Engineer: Which surface does this nanobody cover on its target, the YjcQ protein from Lysinibacillus?

Analyst: A mostly helical patch with a strand alongside, where hydrophobic side chains lie among histidines and charged groups. The binder reaches it through its CDR3 loop. All structures and binding effects here are computed estimates that only experiments could confirm.

Engineer: The target sequence is: MNKETIEKRKDLRMHLLIHLYEHYFKNKDKARYLRMKTEDIIADSETELAYKYLVDKGFVKNQSTSSITTLIITVDGIDFLESHILN

The starting binder is: QVQLVESGGGLVQAGDSLRLSCAASGRTSSIDAMAWFRQAPGKEREFVAAINSSDGSTYYADSVRGRFTISKDNAKNTVNLRMNSLKSEDTAIYYCAAARFSIRALLPDPSFYEYWGQGTQVTVSS

Co-folded model of the target and the binder:
């Protein structure tokens, strides 16, 4: 295991959390949930692991069927990002 | 920072072909996904096609599958969109977009992309 792989995984987690944050606050005409095809998530193991990390951490909630996964940032995820960006 | 510049738009007749190009400059080594979106007057910006820069995998909206082809010229940092069998419904401003990650589930989502070009107009007359 090398430093570059660790940094890439950390960067991916942050990128996904930021995207959910932006989705939550910019979506005026729909539910704040992000909807994706479950098969597209599970076909990409690094993406699947990154979302699982965020869910296990309490920053994201998910509901998954065999076809559709919905994701939403939690208050803890929002607080984490805002404190991280501010200082 | 990455800059994207589209070219190749124009006025064509239904059934014609057209090729769009998107030249990327700046910190292009950090880019893993490039895509085309389009926006017709009065409509939301819609996904057209995307390419994963590292493995060359391509993805298409259903409305263009079989007619449009996305490709990448790594030597020139250029992404091309070959558009065959054009229809009046294809009339739109076409935008090039780029992102640091190629995430299959998010490729159709314009909010996922970090860098955008200014767009090039494609008009298909009947």
């Amino acid at each position: 295991m090398n430093k570059e792989t660790i940094e890439k995984r950390k960067d991916l987690r942050m990128h996904l959390l930021i995207h959910l944050y932006e989705h939550y606050f910019k979506n005026k005409d729909k539910a704040r949930y992000l909807r994706m095809k479950t098969e597209d998530i599970i076909a990409d193991s690094e993406t699947e692991l990154a979302y699982k990390y965020l869910v296990d951490k309490g920053f994201v909630k998910n509901q998954s069927t065999s076809s559709i996964t919905t994701l939403i940032i939690t208050v803890d995820g929002i607080d984490f990002l805002e404190s991280h960006i501010l200082n | 920072q990455v800059q994207l510049v589209e070219s190749g738009g124009g006025l064509v007749q239904a059934g014609d072909s057209l090729r769009l190009s998107c030249a990327a400059s700046g910190r292009t080594s950090s880019i893993d996904a490039m895509a085309w979106f389009r926006q017709a007057p009065g409509k939301e910006r819609e996904f057209v096609a995307a390419i994963n820069s590292s493995d060359g995998s391509t993805y298409y909206a259903d409305s263009v599958r079989g007619r449009f082809t996305i490709s990448k010229d790594n030597a020139k940092n250029t992404v091309n969109l070959r558009m065959n069998s054009l229809k009046s419904e294809d009339t739109a401003i076409y935008y090039c977009a780029a992102a640091r990650f190629s995430i299959r589930a998010l490729l159709p989502d314009p909010s996922f992309y970090e860098y955008w070009g200014q767009g090039t107009q494609v008009t298909v007359s009947s």

Numbering runs sequentially along each chain, with no antibody scheme. Each mutant is compared with the parent, the best design so far. What does serine 111 to asparagine do?

Analyst: It is predicted to be neutral, so the parent stays. Ser111 hydrogen-bonds to the target's His19, whereas asparagine only brushes His19, Glu22 and Lys26. That bond seems dispensable on its own.

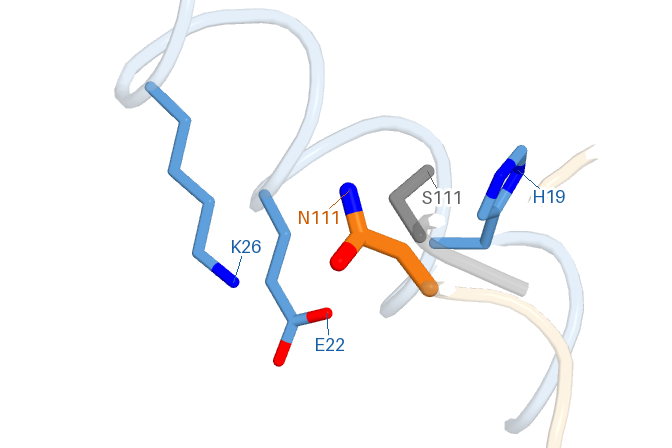
Serine 111 to asparagine near His19, Glu22 and Lys26, with the old side chain gray, the new one orange and target residues blue. Each close-up shows one of several predicted models, with close polar atoms joined by dashes; the discussion ignores those that don't recur across predictions.

Engineer: And phenylalanine 101 to serine?

Analyst: This mutant is predicted to bind more weakly. The parent's ring lies against the target's Asp11, Leu12 and His15. With serine, the binder cannot be placed reliably, probably because so small a group leaves that helix face uncovered.

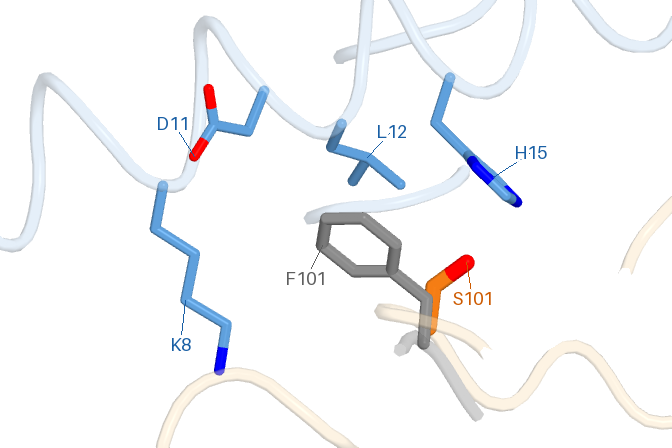
Phenylalanine 101 to serine, with target Lys8, Asp11, Leu12 and His15.

Engineer: What about leucine 106 to glycine?

Analyst: It underperforms in silico. Leu106 spans the target's helical His19 and strand residue Met36. Glycine removes that hydrophobic bridge and may loosen the loop, and the binding geometry becomes uncertain.

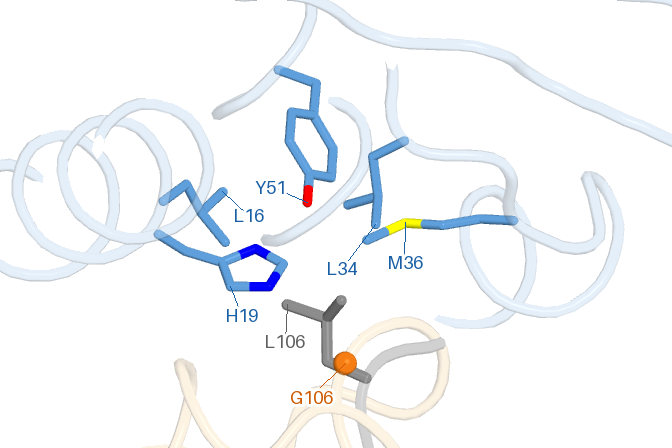
Leucine 106 to glycine, with target His19, Leu34 and Met36.

Engineer: How does phenylalanine 101 to proline fare?

Analyst: The edit is predicted to diminish binding, and no dependable complex emerges. Proline is nonpolar, but it constrains the backbone and probably cannot reach across the target's Asp11, Leu12 and His15 as the aromatic ring does.

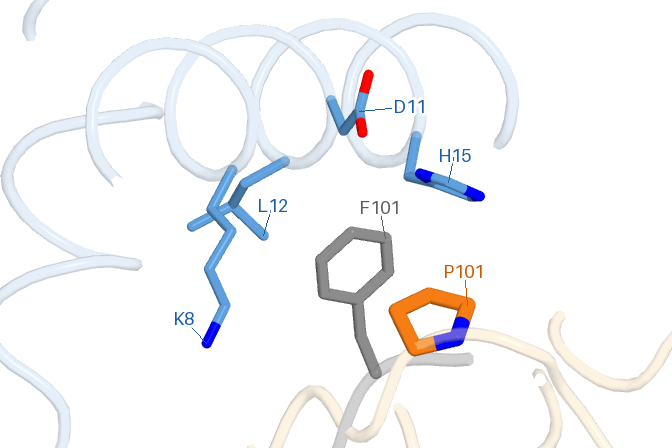
Phenylalanine 101 to proline, beside target Asp11, Leu12 and His15.

Engineer: Alanine 105 to tryptophan?

Analyst: That is predicted to be strongly deleterious. Alanine's methyl group nestles against the target's Met36 and Asp40. Tryptophan leaves the binder without a clear placement, suggesting too little room for its rings.

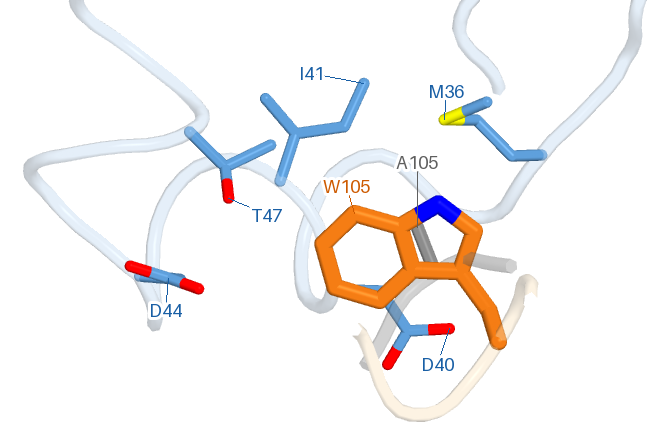
Alanine 105 to tryptophan, with target Met36, Asp40 and Ile41.

Engineer: Suppose we combine isoleucine 103 to serine, aspartate 109 to threonine and phenylalanine 112 to tyrosine.

Analyst: The mutant underperforms badly in silico. In the parent, Ile103 rests on the target's Leu12, Leu16 and Thr47, Asp109 hydrogen-bonds to its His19, and Phe112 leans on its His15. The mutant's arrangement is unresolved, and with all these sites disturbed together, no single edit can be blamed.

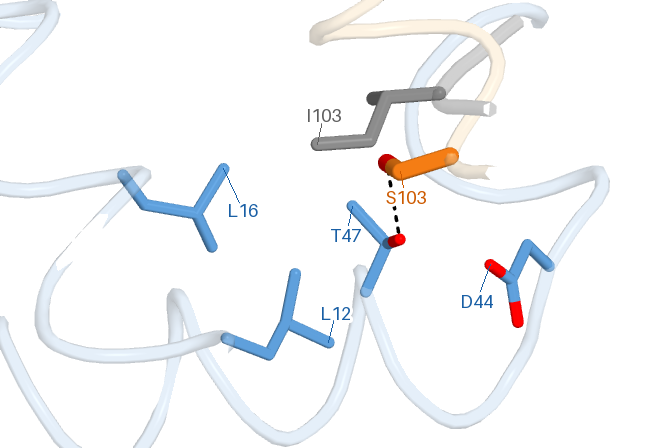
Isoleucine 103 to serine, with target Leu12, Leu16, Asp44 and Thr47.

Engineer: What happens with alanine 105 to lysine?

Analyst: It is predicted to bind much more weakly. Lysine could in principle pair with the target's Asp40, yet no convincing complex forms in the model. Taken with tryptophan, this suggests that the space by the target's Met36 needs a small residue.

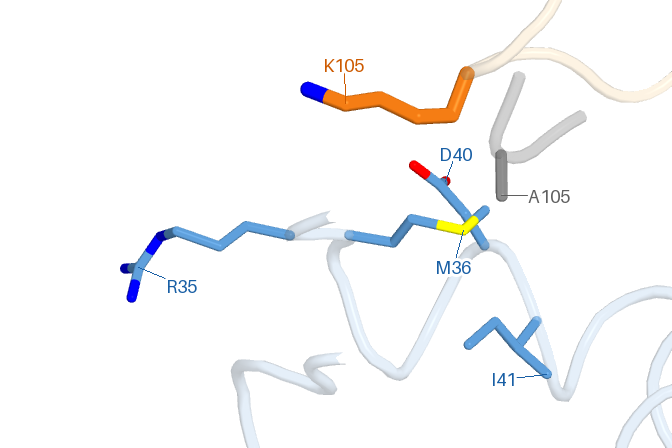
Alanine 105 to lysine, near target Arg35, Met36 and Asp40.

Engineer: And glutamate 114 to glutamine?

Analyst: Predicted binding is essentially unchanged, so the edit is not kept. Glu114 sits against the target's His15, which glutamine only grazes, while the binder's Phe112 gains contact with target His19. The negative charge appears to matter little.

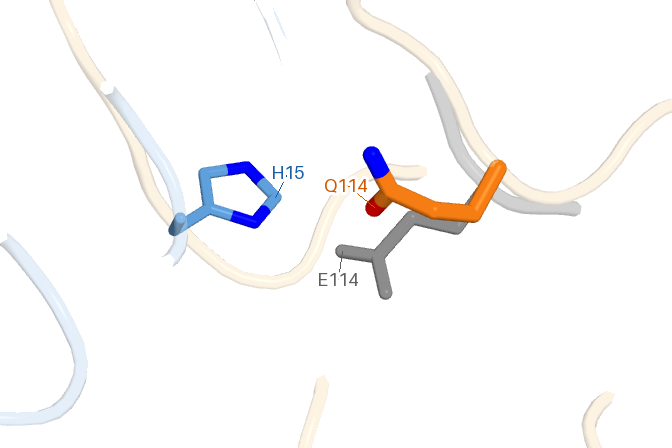
Glutamate 114 to glutamine, beside target His15.

Engineer: What does phenylalanine 112 to threonine give?

Analyst: This mutant outperforms in silico and becomes the parent. Threonine hardly reaches the target's His15, where the ring rested, and the binder's Glu114 loses its packing there too. However, Asp32 in CDR1 gains a salt bridge to target Lys8, and the binder's Arg104 gains a backbone hydrogen bond to target Asp44. The smaller residue may let the binder settle differently.

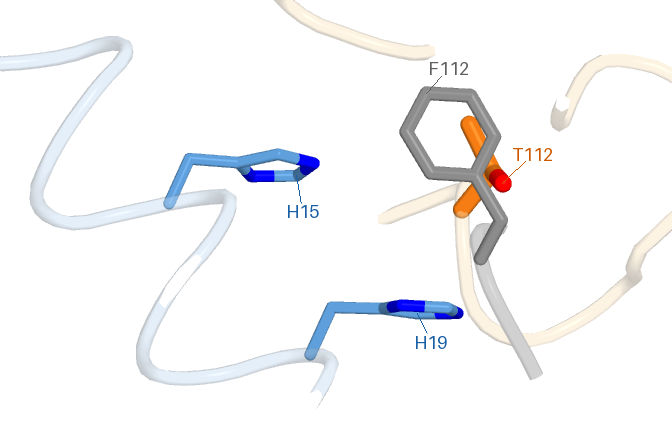
Phenylalanine 112 to threonine, with target His15 and His19.

Engineer: How about arginine 100 to tyrosine, phenylalanine 101 to leucine and arginine 104 to tyrosine together?

Analyst: They are predicted to diminish binding sharply, leaving no trustworthy placement. The parent's Arg100 and Arg104 form salt bridges with the target's Asp11 and Asp40, respectively. Tyrosine cannot supply those charges, and leucine lacks Phe101's flat face. Any of these losses could contribute.

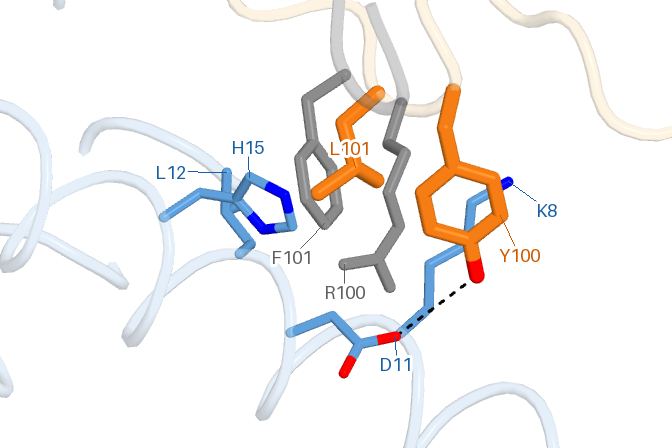
Phenylalanine 101 to leucine and arginine 100 to tyrosine, with target Lys8, Asp11, Leu12 and His15.

Engineer: Take aspartate 32 to glutamate, phenylalanine 101 to tyrosine and leucine 106 to glycine.

Analyst: Much weaker binding is predicted, with the docking uncertain. The edits lengthen the partner of target Lys8, add a hydroxyl to the ring over target Leu12, and strip the side chain from target His19 and Met36. Glycine already underperforms alone, but the others' shares cannot be separated here.

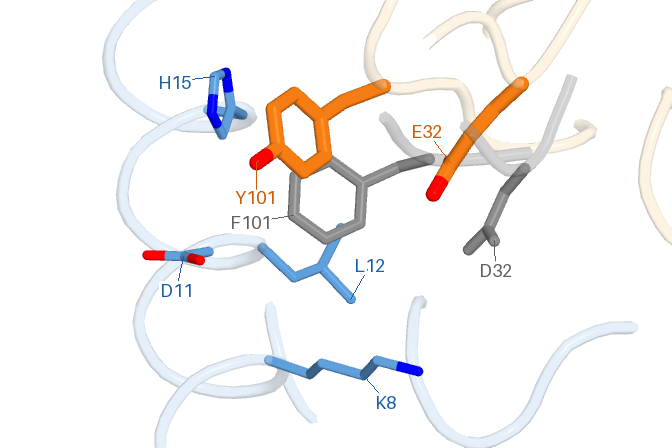
Phenylalanine 101 to tyrosine and aspartate 32 to glutamate, near target Lys8, Asp11, Leu12 and His15.

Engineer: What of arginine 100 to lysine, isoleucine 103 to valine and leucine 106 to valine?

Analyst: The combination is predicted to be deleterious. Lysine keeps the charge but loses the bridge to target Asp11. Val103 retains the target's Leu16 and Thr47 but not Leu12, and Val106 retains its His19 but not Met36. The binder also loses the salt bridge from Asp32, the backbone bond from Arg104 and the hydrogen bond from Ser111. Similar chemistry with shorter reach seems to loosen the whole interface.

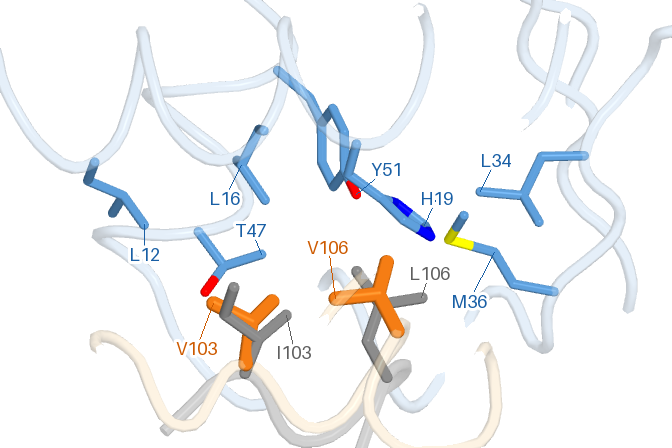
Isoleucine 103 to valine and leucine 106 to valine, with target Leu12, Leu16, His19, Met36 and Thr47.

Engineer: And arginine 100 to tyrosine, phenylalanine 101 to aspartate and threonine 112 to phenylalanine?

Analyst: That mutant underperforms by a wide margin in silico and has no well-defined binding mode. It gives up the salt bridge to target Asp11 and swaps the neighboring ring for a carboxylate, which could repel that same aspartate. The effect of restoring Phe112 near target His15 cannot be isolated.

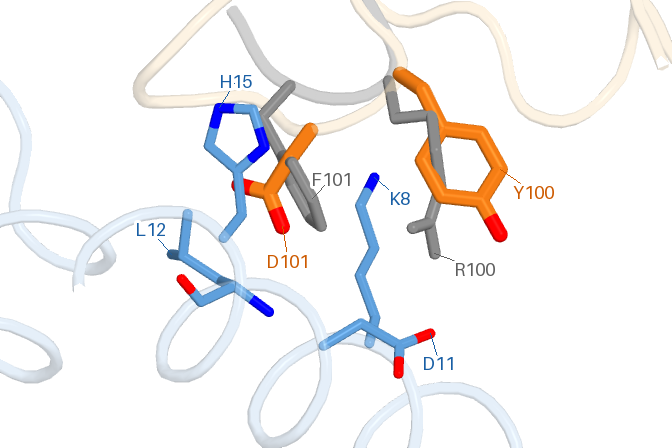
Phenylalanine 101 to aspartate and arginine 100 to tyrosine, overlaid on the parent's pose with target Lys8, Asp11, Leu12 and His15.

Engineer: What does proline 108 to serine do?

Analyst: It is predicted to boost binding and is carried forward. Neither residue makes lasting contact with the target. Elsewhere, the binder's Arg104 now packs against target Asp44, while its Ala105 eases off target Asp40. Removing proline may relax the loop, but the contacts don't clearly explain the gain.

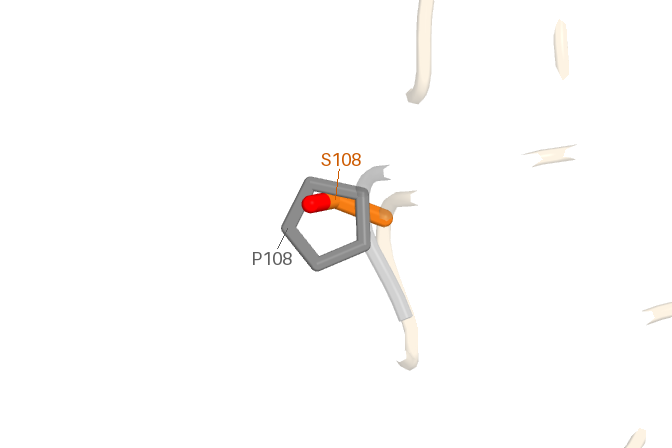
Proline 108 to serine, with no target residue near enough to draw.

Engineer: Consider serine 102 to phenylalanine, isoleucine 103 to threonine and threonine 112 to phenylalanine.

Analyst: This mutant is predicted to bind more tightly, making it the new parent. Thr103 trades isoleucine's contacts with target Leu12 and Leu16 for packing and a hydrogen bond at target Thr47. Phe112 lies against target His15 again and adds a backbone hydrogen bond to it. Phe102 only skims the target's Asp44 and Thr47.

The binder's Leu106 also reaches target Leu34 and its Glu114 regains target His15, though Arg104 stops packing against target Asp44. Credit belongs to the set. Since removing Phe112 is favorable in an earlier parent, its value may depend on the surrounding loop.

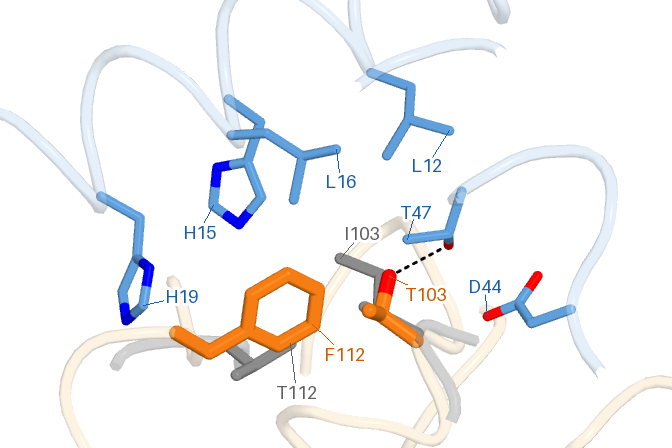
Isoleucine 103 to threonine and threonine 112 to phenylalanine, with target Leu12, His15, Leu16 and Thr47.

Engineer: How does arginine 100 to glutamine compare?

Analyst: It underperforms in silico. The salt bridge to target Asp11 dwindles to a glancing contact. The binder's Thr103 and Phe112 also lose their hydrogen bonds, although Phe112 picks up target His19. The charge pair plausibly helps hold the loop in position.

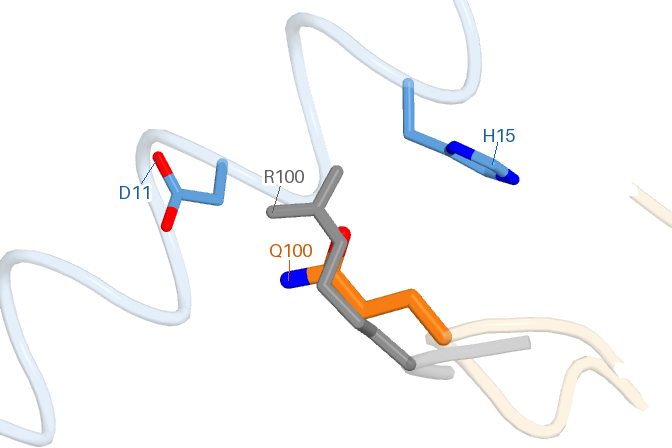
Arginine 100 to glutamine, beside target Asp11 and His15.

Engineer: And threonine 103 to tyrosine?

Analyst: The edit is predicted to be severely deleterious. Threonine fits against the target's Thr47 and hydrogen-bonds to it, whereas the mutant cannot be docked with any certainty. Tyrosine has a hydroxyl too, but its ring is probably too bulky for this site.

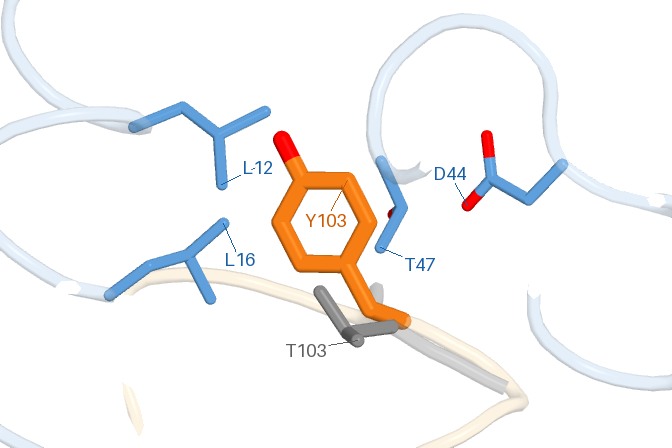
Threonine 103 to tyrosine, among target Leu12, Leu16, Asp44 and Thr47.

Engineer: What about phenylalanine 101 to tyrosine alone?

Analyst: It is predicted to bind far more weakly. Tyrosine covers the same target residues, Lys8, Asp11, Leu12 and His15, and the binder's Leu106 merely loses target Leu34. The contacts don't account for so large a drop, though burying an unpaired hydroxyl might.

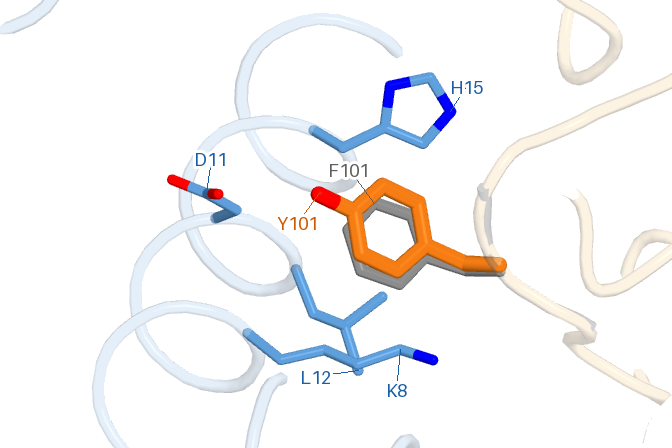
Phenylalanine 101 to tyrosine, with target Lys8, Asp11, Leu12 and His15.

Engineer: Aspartate 32 to tyrosine?

Analyst: That is predicted to diminish binding. Tyrosine lies along the target's Lys8 and hydrogen-bonds to it, but the salt bridge is gone. This lysine seems better served by an opposite charge.

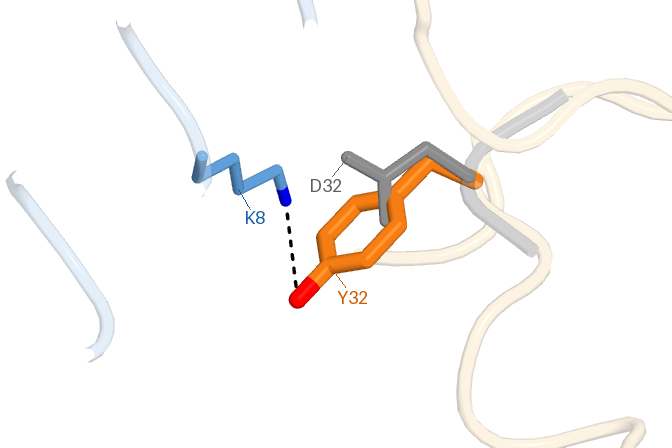
Aspartate 32 to tyrosine, beside target Lys8.

Engineer: Which design is best overall?

Analyst: The current parent, which far outperforms the starting binder in silico and has a confidently modelled interface. It carries serine 102 to phenylalanine, isoleucine 103 to threonine and proline 108 to serine, with Phe112 restored.

Its sequence is: QVQLVESGGGLVQAGDSLRLSCAASGRTSSIDAMAWFRQAPGKEREFVAAINSSDGSTYYADSVRGRFTISKDNAKNTVNLRMNSLKSEDTAIYYCAAARFFTRALLSDPSFYEYWGQGTQVTVSS

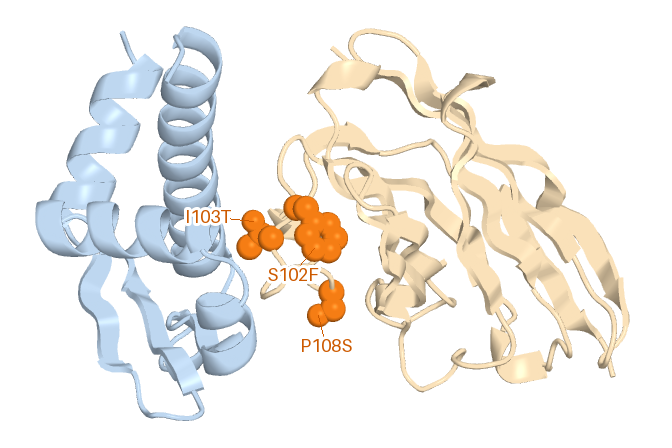
The final complex, with the target pale blue, the binder pale orange and side chains that differ from the start as orange spheres.

Engineer: So what does this target want from a binder?

Analyst: The predictions favor hydrophobic contacts flanked by charge pairs. The binder's Phe101 covers the target helix around Leu12, and Leu106 spans the target's His19, Leu34 and Met36. Asp32, Arg100 and Arg104 pair with the target's Lys8, Asp11 and Asp40, respectively, though Arg104 is never edited alone.

They also favor a small alanine at binder position 105, a compact residue at 103, such as threonine bonding to target Thr47, and serine over proline at 108. Asp109, Ser111, Phe112 and Glu114 line the target's histidines, with some freedom at 111 and 114 and a context-dependent choice at 112.

The edits to avoid, by these predictions, are bulk at 103 or 105, glycine at 106, loss of charge at 32 or 100, and replacing Phe101, even with tyrosine.